# Tuning a helical minibinder against an actinomycete transcriptional regulator

A tryptophan, with a lysine right beside it, is the only aromatic residue in this binding site on a transcriptional regulator from Actinomycetes. The rest is mostly helical surface, mixing aliphatic and charged side chains, along with a loop that carries a proline.

Target sequence: MSDYENVCLIRGDQGRAIRSLLDRIADKWTLLVIATLDDQRLRFTELQRRIPGVSQRMLSRTLMHLGRDGLVTRTAYAEVPPRVEYELTQTAKTLLPHAIALADWAVNNIVDEEPPASG

Starting minibinder, 94 residues: SAEARRRGRLRLLYALLAFPEIEDTSDPEQWVALVAQAAGPEFEEAFREALRRVSPEPSPRQIKEAMLRFIESLPEQSPGARALIRLVRRELAQ

Predicted complex (target, then binder):
């Protein structure tokens, strides 16, 4: 493998982007929001009810960061009062398998005290 | 199927991340939400009813014991449900 291929795969701006992503997915609220929104579109209060322990302030901040990162879409419907729903973007859907793989690794290497039951 | 395995692993991730946030709460609805998301939404109402039969105001320990009985009574346990069993047993052993 040439030195060029190893060096050119990770440049400074790509390194910062990778670190930013890793910082984001290391946040438990980010992963819980993404996991909860899998294959569904939810209102803020529905999302909060389904994530045990999250405060309104923390959920709002997490959704803002996820929106900024292009992982969650916020859709406001013109109703009275307005209905606002959140769903995963296609980018977040491509991220999910990697988060799942990390959980699988952790179970097998860090927290796995029993093997999974077959079937 | 690949989709069922993906869903099972996602529920496992949920259990591992959410359990520490509520492990000492007496709020039954937070535990019901945990079971629904980690083990499966089809268990939400049944577990809510199971908790109701334990006490009008169950302690965190009573909730954990009820959750163990509930999940262990299921014919099959998803990866998320198995993770909850392990986490709760560890807490109760302390």
């Amino acid at each position: 493998m040439s030195d060029y291929e190893n060096v050119c795969l990770i440049r400074g701006d790509q390194g910062r982007a990778i670190r930013s992503l890793l910082d984001r997915i290391a946040d438990k609220w980010t992963l819980l929001v993404i996991a909860t929104l899998d294959d569904q579109r939810l209102r803020f209060t529905e999302l909060q009810r389904r994530i045990p322990g999250v405060s309104q302030r923390m959920l709002s901040r997490t959704l803002m960061h996820l929106g900024r990162d292009g992982l969650v879409t916020r859709t406001a419907y013109a109703e009275v009062p307005p209905r606002v729903e959140y769903e995963l973007t296609q980018t977040a859907k491509t991220l999910l398998p990697h988060a799942i793989a990390l959980a699988d690794w952790a179970v097998n290497n860090i927290v796995d005290e029993e093997p999974p039951a077959s079937g | 199927s690949a989709e069922a395995r993906r869903r099972g692993r996602l529920r496992l991730l949920y259990a591992l991340l959410a359990f520490p946030e509520i492990e000492d709460t007496s709020d039954p609805e937070q535990w019901v939400a945990l079971v629904a998301q980690a083990a499966g939404p089809e268990f939400e109402e049944a577990f809510r009813e199971a908790l109701r039969r334990v006490s009008p105001e169950p302690s965190p320990r009573q909730i954990k014991e009820a959750m163990l009985r509930f999940i262990e009574s299921l014919p099959e346990q998803s990866p998320g449900a198995r993770a909850l069993i392990r986490l709760v047993r560890r807490e109760l052993a302390q």

Every structure and every effect on binding below is computed rather than measured, reflecting how a structure prediction model judges the interface.

At the start, the binder lays its first helix across the target's Leu31, Leu32, Ala35, Ile100 and Ala103, reaching Lys28 and Trp29 at one end. Each heading names changes to the binder, and each mutant is compared with the parent, meaning the best design up to that point.

## Arginine in place of Tyr14, tyrosine in place of Leu17

Predicted affinity decreases. In the parent, Tyr14 rests against the target's Leu32 and Pro52 and hydrogen-bonds to its Arg50 backbone, while binder Leu17 covers target Leu31 and Leu32. The mutant cannot be placed reliably. Added polarity over a greasy surface is a plausible cause, though either change could be responsible.

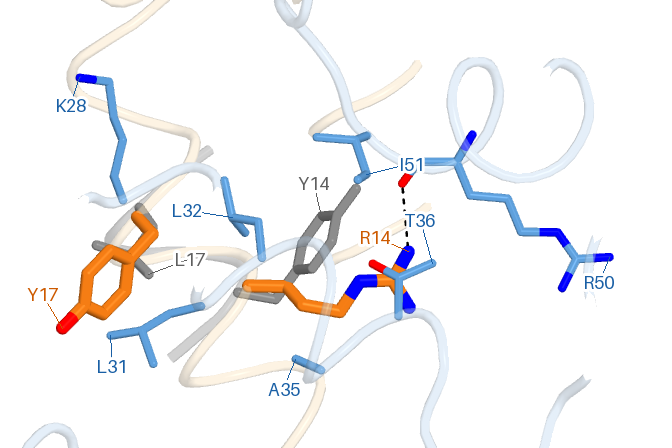
Arginine for Tyr14 and tyrosine for Leu17, with old side chains gray, new ones orange, and target residues including Leu31, Leu32 and Arg50 blue. The close-ups each come from a single predicted structure, whose polar contacts are dashed; the text follows the consensus of the predictions, so the two can differ.

## Glutamate in place of Leu17

Predicted affinity falls sharply, and no dependable binding mode emerges. Leucine suits the target's Leu31 and Leu32, whereas a carboxylate there would probably have to shed water with little in return.

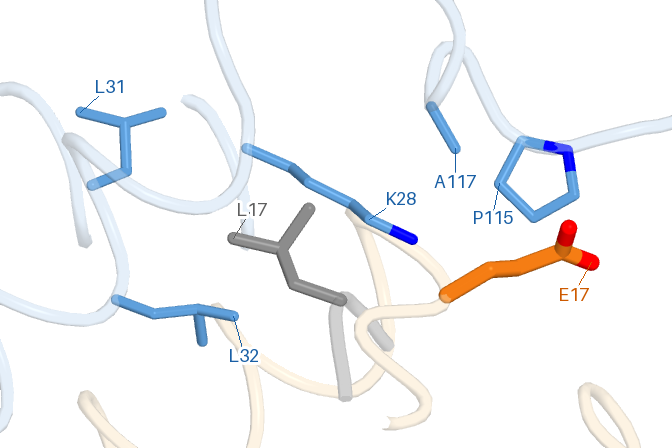
Glutamate for Leu17, near the target's Lys28, Leu31 and Leu32.

## Alanine in place of Lys64

This change is predicted to be harmful. Lys64, on the binder's fourth helix, has no consistent contact with the target, yet the mutant's placement becomes uncertain. The contacts do not explain the result.

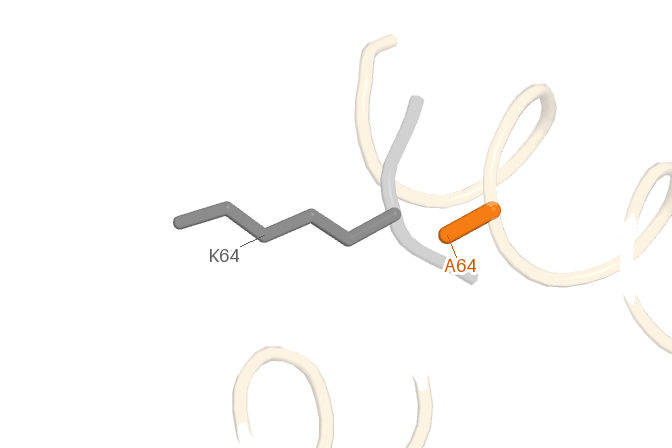
Alanine for Lys64, with no target residue close enough to draw.

## Arginine in place of Leu10, phenylalanine in place of Leu17, arginine in place of Glu49

Predicted affinity rises greatly, and this mutant becomes the parent. Binder Leu10 lies against the target's Ala35, Asp38, Leu96 and Ile100. Arginine gives up Leu96, keeps the others and adds a salt bridge to Asp38. Its hydrocarbon stem and charged tip seem well matched to a nonpolar patch with an acidic rim.

Binder Phe17 retains the contacts with target Leu31 and Leu32 and extends to Lys28. The new arginine at binder position 49, like the glutamate before it, has no regular partner on the target. Elsewhere, binder Gln37 gains a hydrogen bond to the target's Arg50 backbone. Since the changes arrive together, none can claim the gain alone.

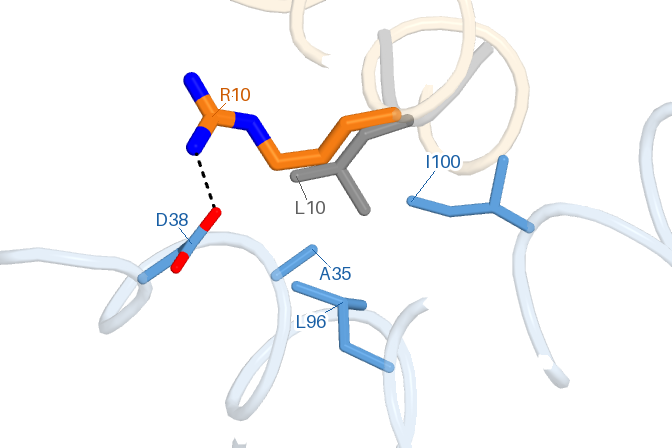
Arginine for Leu10, among the target's Ala35, Asp38, Leu96 and Ile100.

## Valine in place of Leu87

The result is a decrease in predicted affinity. Leu87, on the binder's fifth helix, just grazes target Val111, and the shorter valine loses that touch. Binder Arg9 also leaves target Ile100, although binder Glu21 picks up target Gly53. Valine's shorter reach or poorer fit in a helix may be the cause.

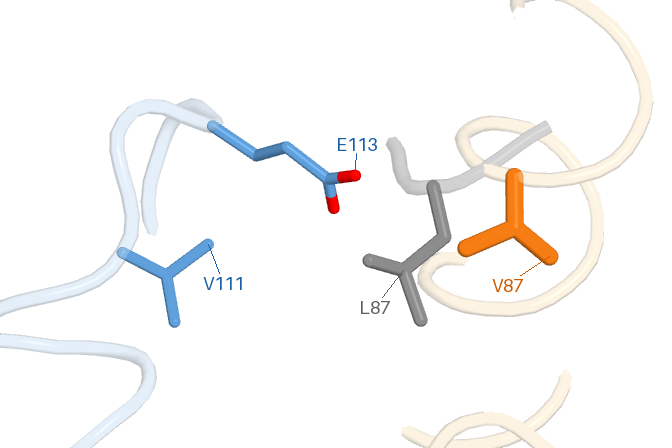
Valine for Leu87, near the target's Val111 and Glu113.

## Tyrosine in place of Arg89

This mutant's predicted affinity drops steeply. Arg89, also on the binder's fifth helix, makes no lasting target contact, and the mutant has no trustworthy pose. No specific lost interaction accounts for the drop.

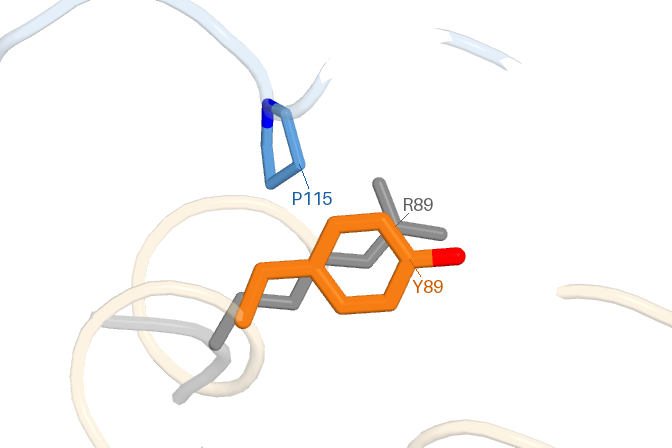
Tyrosine for Arg89, laid onto the parent's pose near the target's Pro115.

## Methionine in place of Leu13, lysine in place of Glu21, glutamine in place of Leu34

Together these are predicted to be very harmful. In the parent, Leu13 sits loosely among nonpolar target residues including Leu31, Ala35, Ile100 and Ala103. Binder Glu21 lies against target Lys28 and Trp29, forming a salt bridge with the lysine, and binder Leu34 meets target Pro52.

The mutant does not settle convincingly on the target. A positive charge facing Lys28 is an obvious suspect, but the other changes could also disturb nonpolar packing.

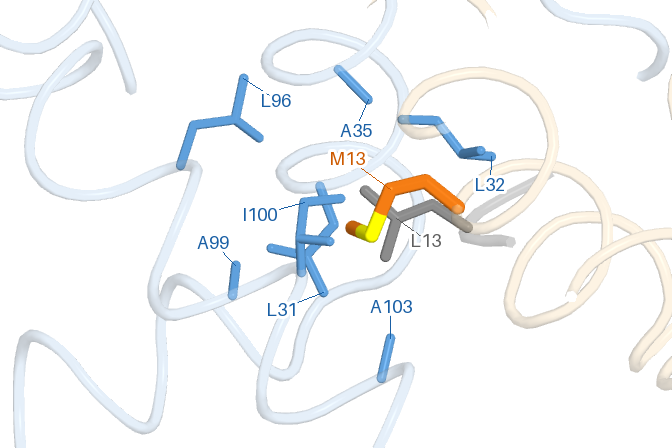
Methionine for Leu13, among target residues including Leu31, Ala35, Ile100 and Ala103.

## Tyrosine in place of Leu12, leucine in place of Ala83, glutamate in place of Arg90

Predicted affinity decreases substantially. Binder position 12 trades contact with target Asp104 for Val107, and position 83 stays out of steady contact. Binder Arg90 brushes the target's Val111, Asp112 and Glu113, while glutamate does not, perhaps because that acidic stretch repels it.

The first helix's contacts shift too. Binder Arg10 loses target Ile100, and binder Tyr14 gains target Pro52 at the expense of Ala35 and a hydrogen bond to the Thr36 backbone. The damage cannot be assigned to one change.

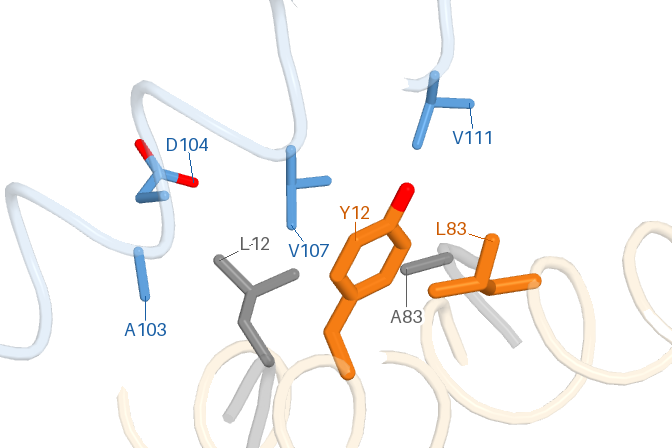
Tyrosine for Leu12 and leucine for Ala83, with the target's Ala103, Asp104, Val107 and Val111.

## Aspartate in place of Glu21

A large fall in predicted affinity follows. Aspartate keeps the salt bridge to target Lys28 but loses glutamate's packing against Lys28 and Trp29. Binder Arg9 also loses target Ile100, while binder Arg86 gains target Asp112. With the charge unchanged, the likely lesson is that glutamate's extra methylene supplies useful reach and packing.

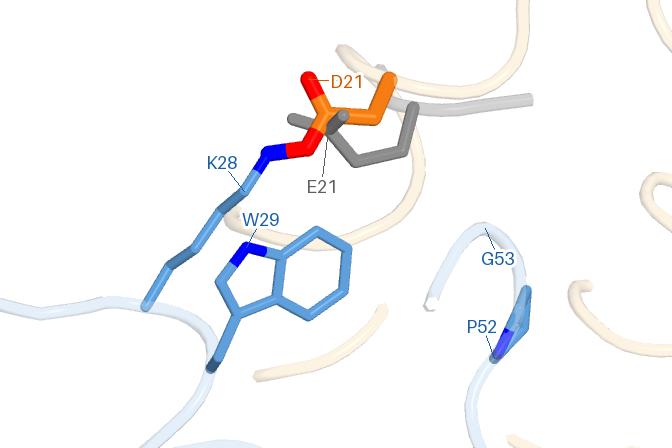
Aspartate for Glu21, beside the target's Lys28 and Trp29.

## Tyrosine in place of Gln37

The change is predicted to be strongly harmful. Gln37, on the binder's second helix, leans on target Arg50 and hydrogen-bonds to its backbone. A bulky ring probably cannot reproduce the amide's geometry, though the mutant's placement is too uncertain to show this.

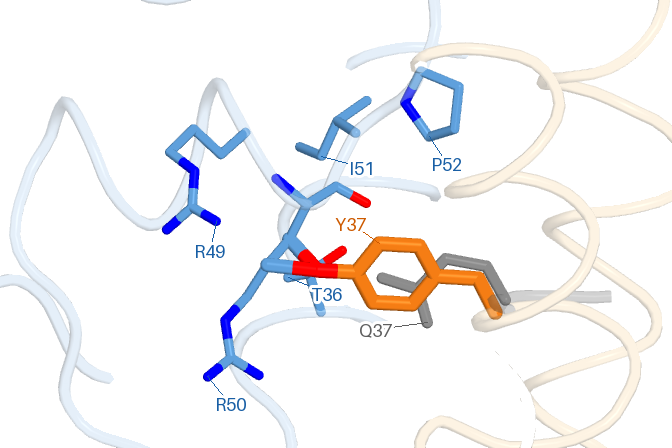
Tyrosine for Gln37, near the target's Arg49, Arg50 and Pro52.

## Tyrosine in place of Arg10

Predicted affinity falls. Tyrosine still touches the target's Ala35, Asp38 and Ile100, and binder Leu12 gains target Val107, but the salt bridge to Asp38 is gone. This single change suggests that arginine's charge contributes something beyond filling the space.

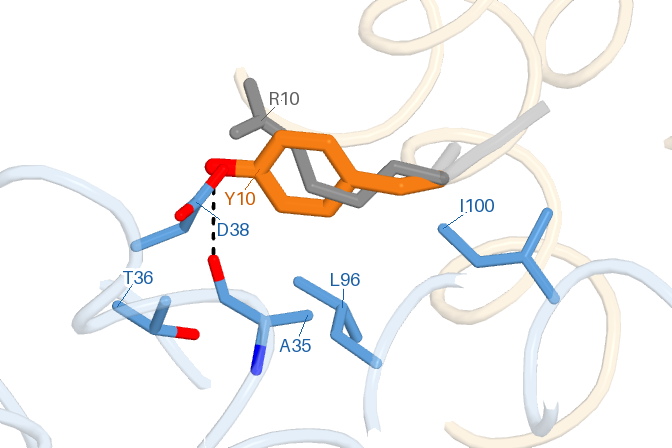
Tyrosine for Arg10, with the target's Ala35, Asp38 and Ile100.

## Lysine in place of Arg9

Predicted affinity increases, so Lys9 is carried forward. The arginine rests on target Ile100, whereas lysine lies against target Asp104 and forms a salt bridge with it. Both side chains are positive, so the benefit probably comes from where the charge ends up.

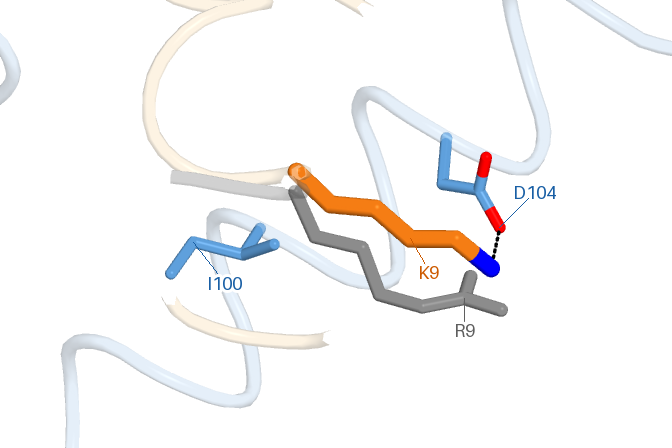
Lysine for Arg9, beside the target's Ile100 and Asp104.

## Phenylalanine in place of Tyr14, asparagine in place of Asp27

Here predicted affinity decreases sharply. In this parent, Tyr14 covers the target's Leu32 and Ala35 and hydrogen-bonds to both the side chain and backbone of Thr36. Phenylalanine keeps the packing but loses the hydrogen bonding. Binder position 27, in a loop, has no stable target contact either way. The missing hydroxyl is thus the likelier cause, although an effect on the loop cannot be excluded.

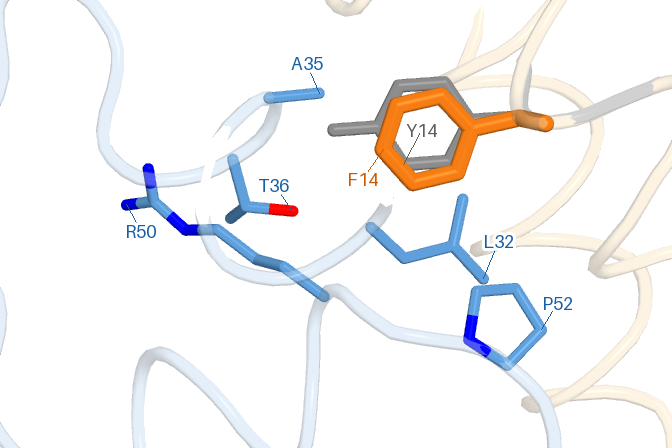
Phenylalanine for Tyr14, near the target's Leu32, Ala35 and Thr36.

## Glutamine in place of Arg6, glycine in place of Arg11

The pair is predicted to be helpful, and both changes join the parent. Binder Arg6 sits against target Pro97, while glutamine only skims Pro97 and Ile100. Neither residue at binder position 11 engages the target consistently. These contacts offer no clear reason for the gain, nor show which change supplies it.

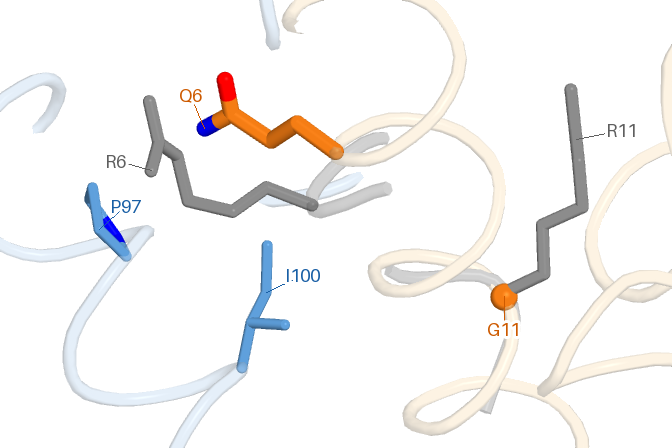
Glutamine for Arg6 and glycine for Arg11, with the target's Pro97 and Ile100.

## Leucine in place of Ala83

This is predicted to be harmless, with no real gain, and the parent keeps alanine. Either side chain makes only glancing contact with target Val107. Binder Ala33 takes over from Leu34 against target Pro52, and binder Leu13 loses target Ala103. The result hints that Tyr12 or Glu90 drives the loss in the earlier mutant containing Leu83, though the parents differ.

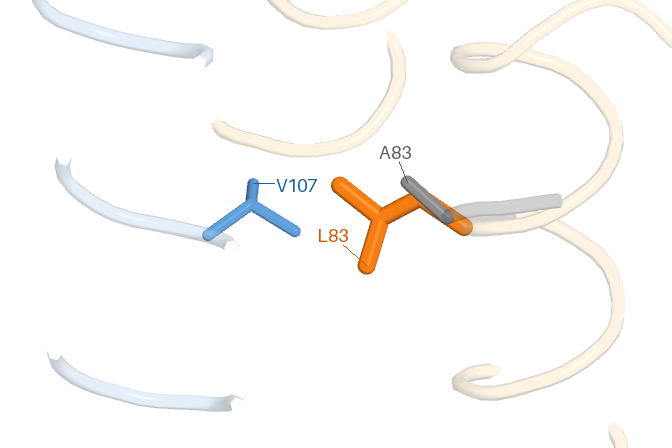
Leucine for Ala83, next to the target's Val107.

## Tyrosine in place of Leu34, glutamate in place of Gln37

Predicted affinity falls a long way. Tyrosine preserves leucine's contact with target Pro52. Glutamate forms a salt bridge with target Arg50 but gives up glutamine's packing and backbone hydrogen bond there. Binder Gln30 also loses its hydrogen bond to the target's Gly53 backbone, and binder Leu13 leaves target Ala103. A new charge pair apparently cannot offset these losses, whichever change causes them.

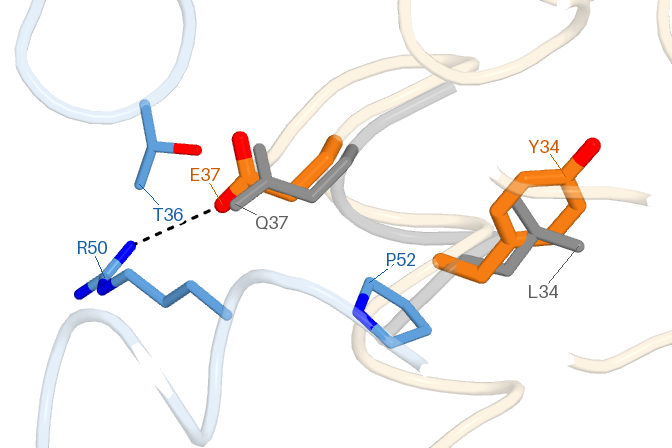
Glutamate for Gln37 and tyrosine for Leu34, with the target's Thr36, Arg50 and Pro52.

## Glutamine in place of Arg10, aspartate in place of Ala18

These changes are predicted to do considerable harm, and the complex loses any well-defined arrangement. Glutamine cannot replace arginine's salt bridge to target Asp38, and aspartate puts a charge where binder Ala18 nestles against target Pro52. Either could be costly.

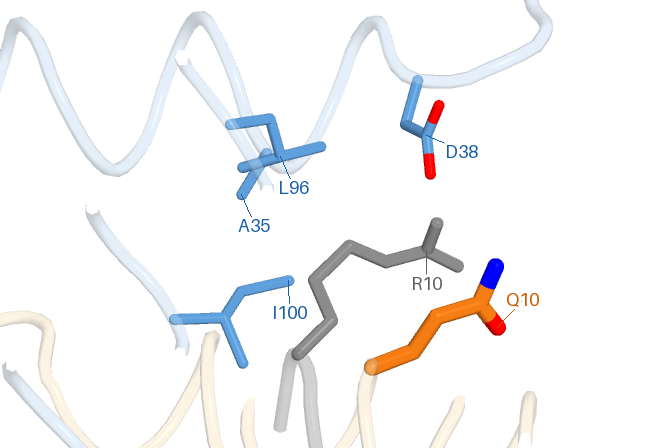
Glutamine for Arg10, laid onto the parent's pose near the target's Ala35, Asp38 and Ile100.

## Lysine in place of Tyr14

The decrease in predicted affinity is large, with no reliable pose to inspect. A flexible, charged chain seems a poor substitute for a ring that covers target Leu32 and Ala35 while holding a hydroxyl against Thr36. That reading also fits the mutants carrying arginine or phenylalanine here.

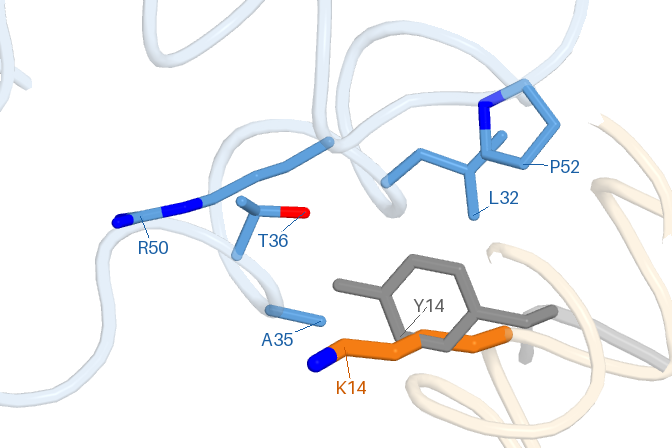
Lysine for Tyr14, near the target's Leu32, Ala35 and Thr36.

## Leucine in place of Arg10, alanine in place of Leu16, leucine in place of Ala33

Predicted affinity drops heavily. Binder Leu10 regains target Leu96 but forfeits the Asp38 salt bridge. Binder Ala16 scarcely reaches target Ala103 and Val107, which leucine covers, and binder Leu12 and Leu13 lose Ala103 as well.

There are gains: binder Leu33 presses on target Arg50 and Pro52, where alanine only grazes Arg49 and Pro52, and binder Gln6, Lys9 and Leu13 pick up target Pro97, Ile100 and Ala35, respectively. The losses appear to outweigh this new packing.

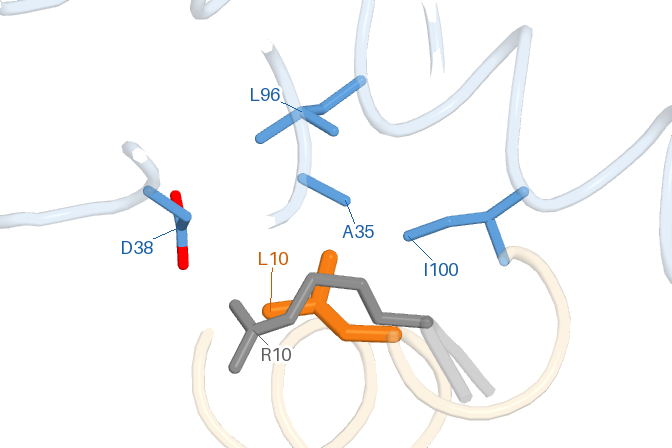
Leucine for Arg10, among the target's Ala35, Asp38, Leu96 and Ile100.

## The resulting design

The best design carries Gln6, Lys9, Arg10, Gly11, Phe17 and Arg49. Its predicted affinity is far above that of the starting binder, and its interface is modelled with confidence.

Final sequence: SAEARQRGKRGLLYALFAFPEIEDTSDPEQWVALVAQAAGPEFEEAFRRALRRVSPEPSPRQIKEAMLRFIESLPEQSPGARALIRLVRRELAQ

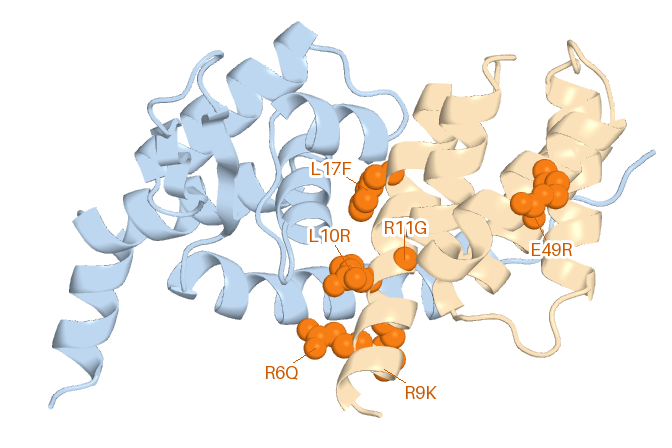
The final complex, with the target pale blue, the binder pale orange and side chains that differ from the start as orange spheres.

## What this target wants from a binder

The predictions favor a first helix with a nonpolar middle and well-placed polar anchors. Binder Leu12, Leu13 and Leu16 gather around target Ala103, and binder Phe17 covers target Lys28 and Leu32. The preferred anchors are arginine at position 10 for target Asp38, tyrosine at 14 for target Leu32, Ala35 and Thr36, and glutamate at 21 for target Lys28 and Trp29. Lysine is favored over arginine at 9, although its salt bridge to target Asp104 is not a steady feature of the final model.

On the second helix, the predictions favor glutamine at 37 for the target's Arg50 backbone. Binder Gln30 reaches the target's Gly53 backbone, and the binder's nonpolar Ala18, Ile22 and Leu34 surround target Pro52. On the fifth helix, binder Arg86, Leu87 and Arg90 complement the target's Val111 and Asp112.

The models argue against lysine at binder position 14, an acid at 17, a shorter acid at 21, tyrosine at 37 and loss of the positive charge at 10. They also advise care away from the interface, since replacing binder Lys64 or Arg89 lowers predicted affinity even though neither steadily touches the target.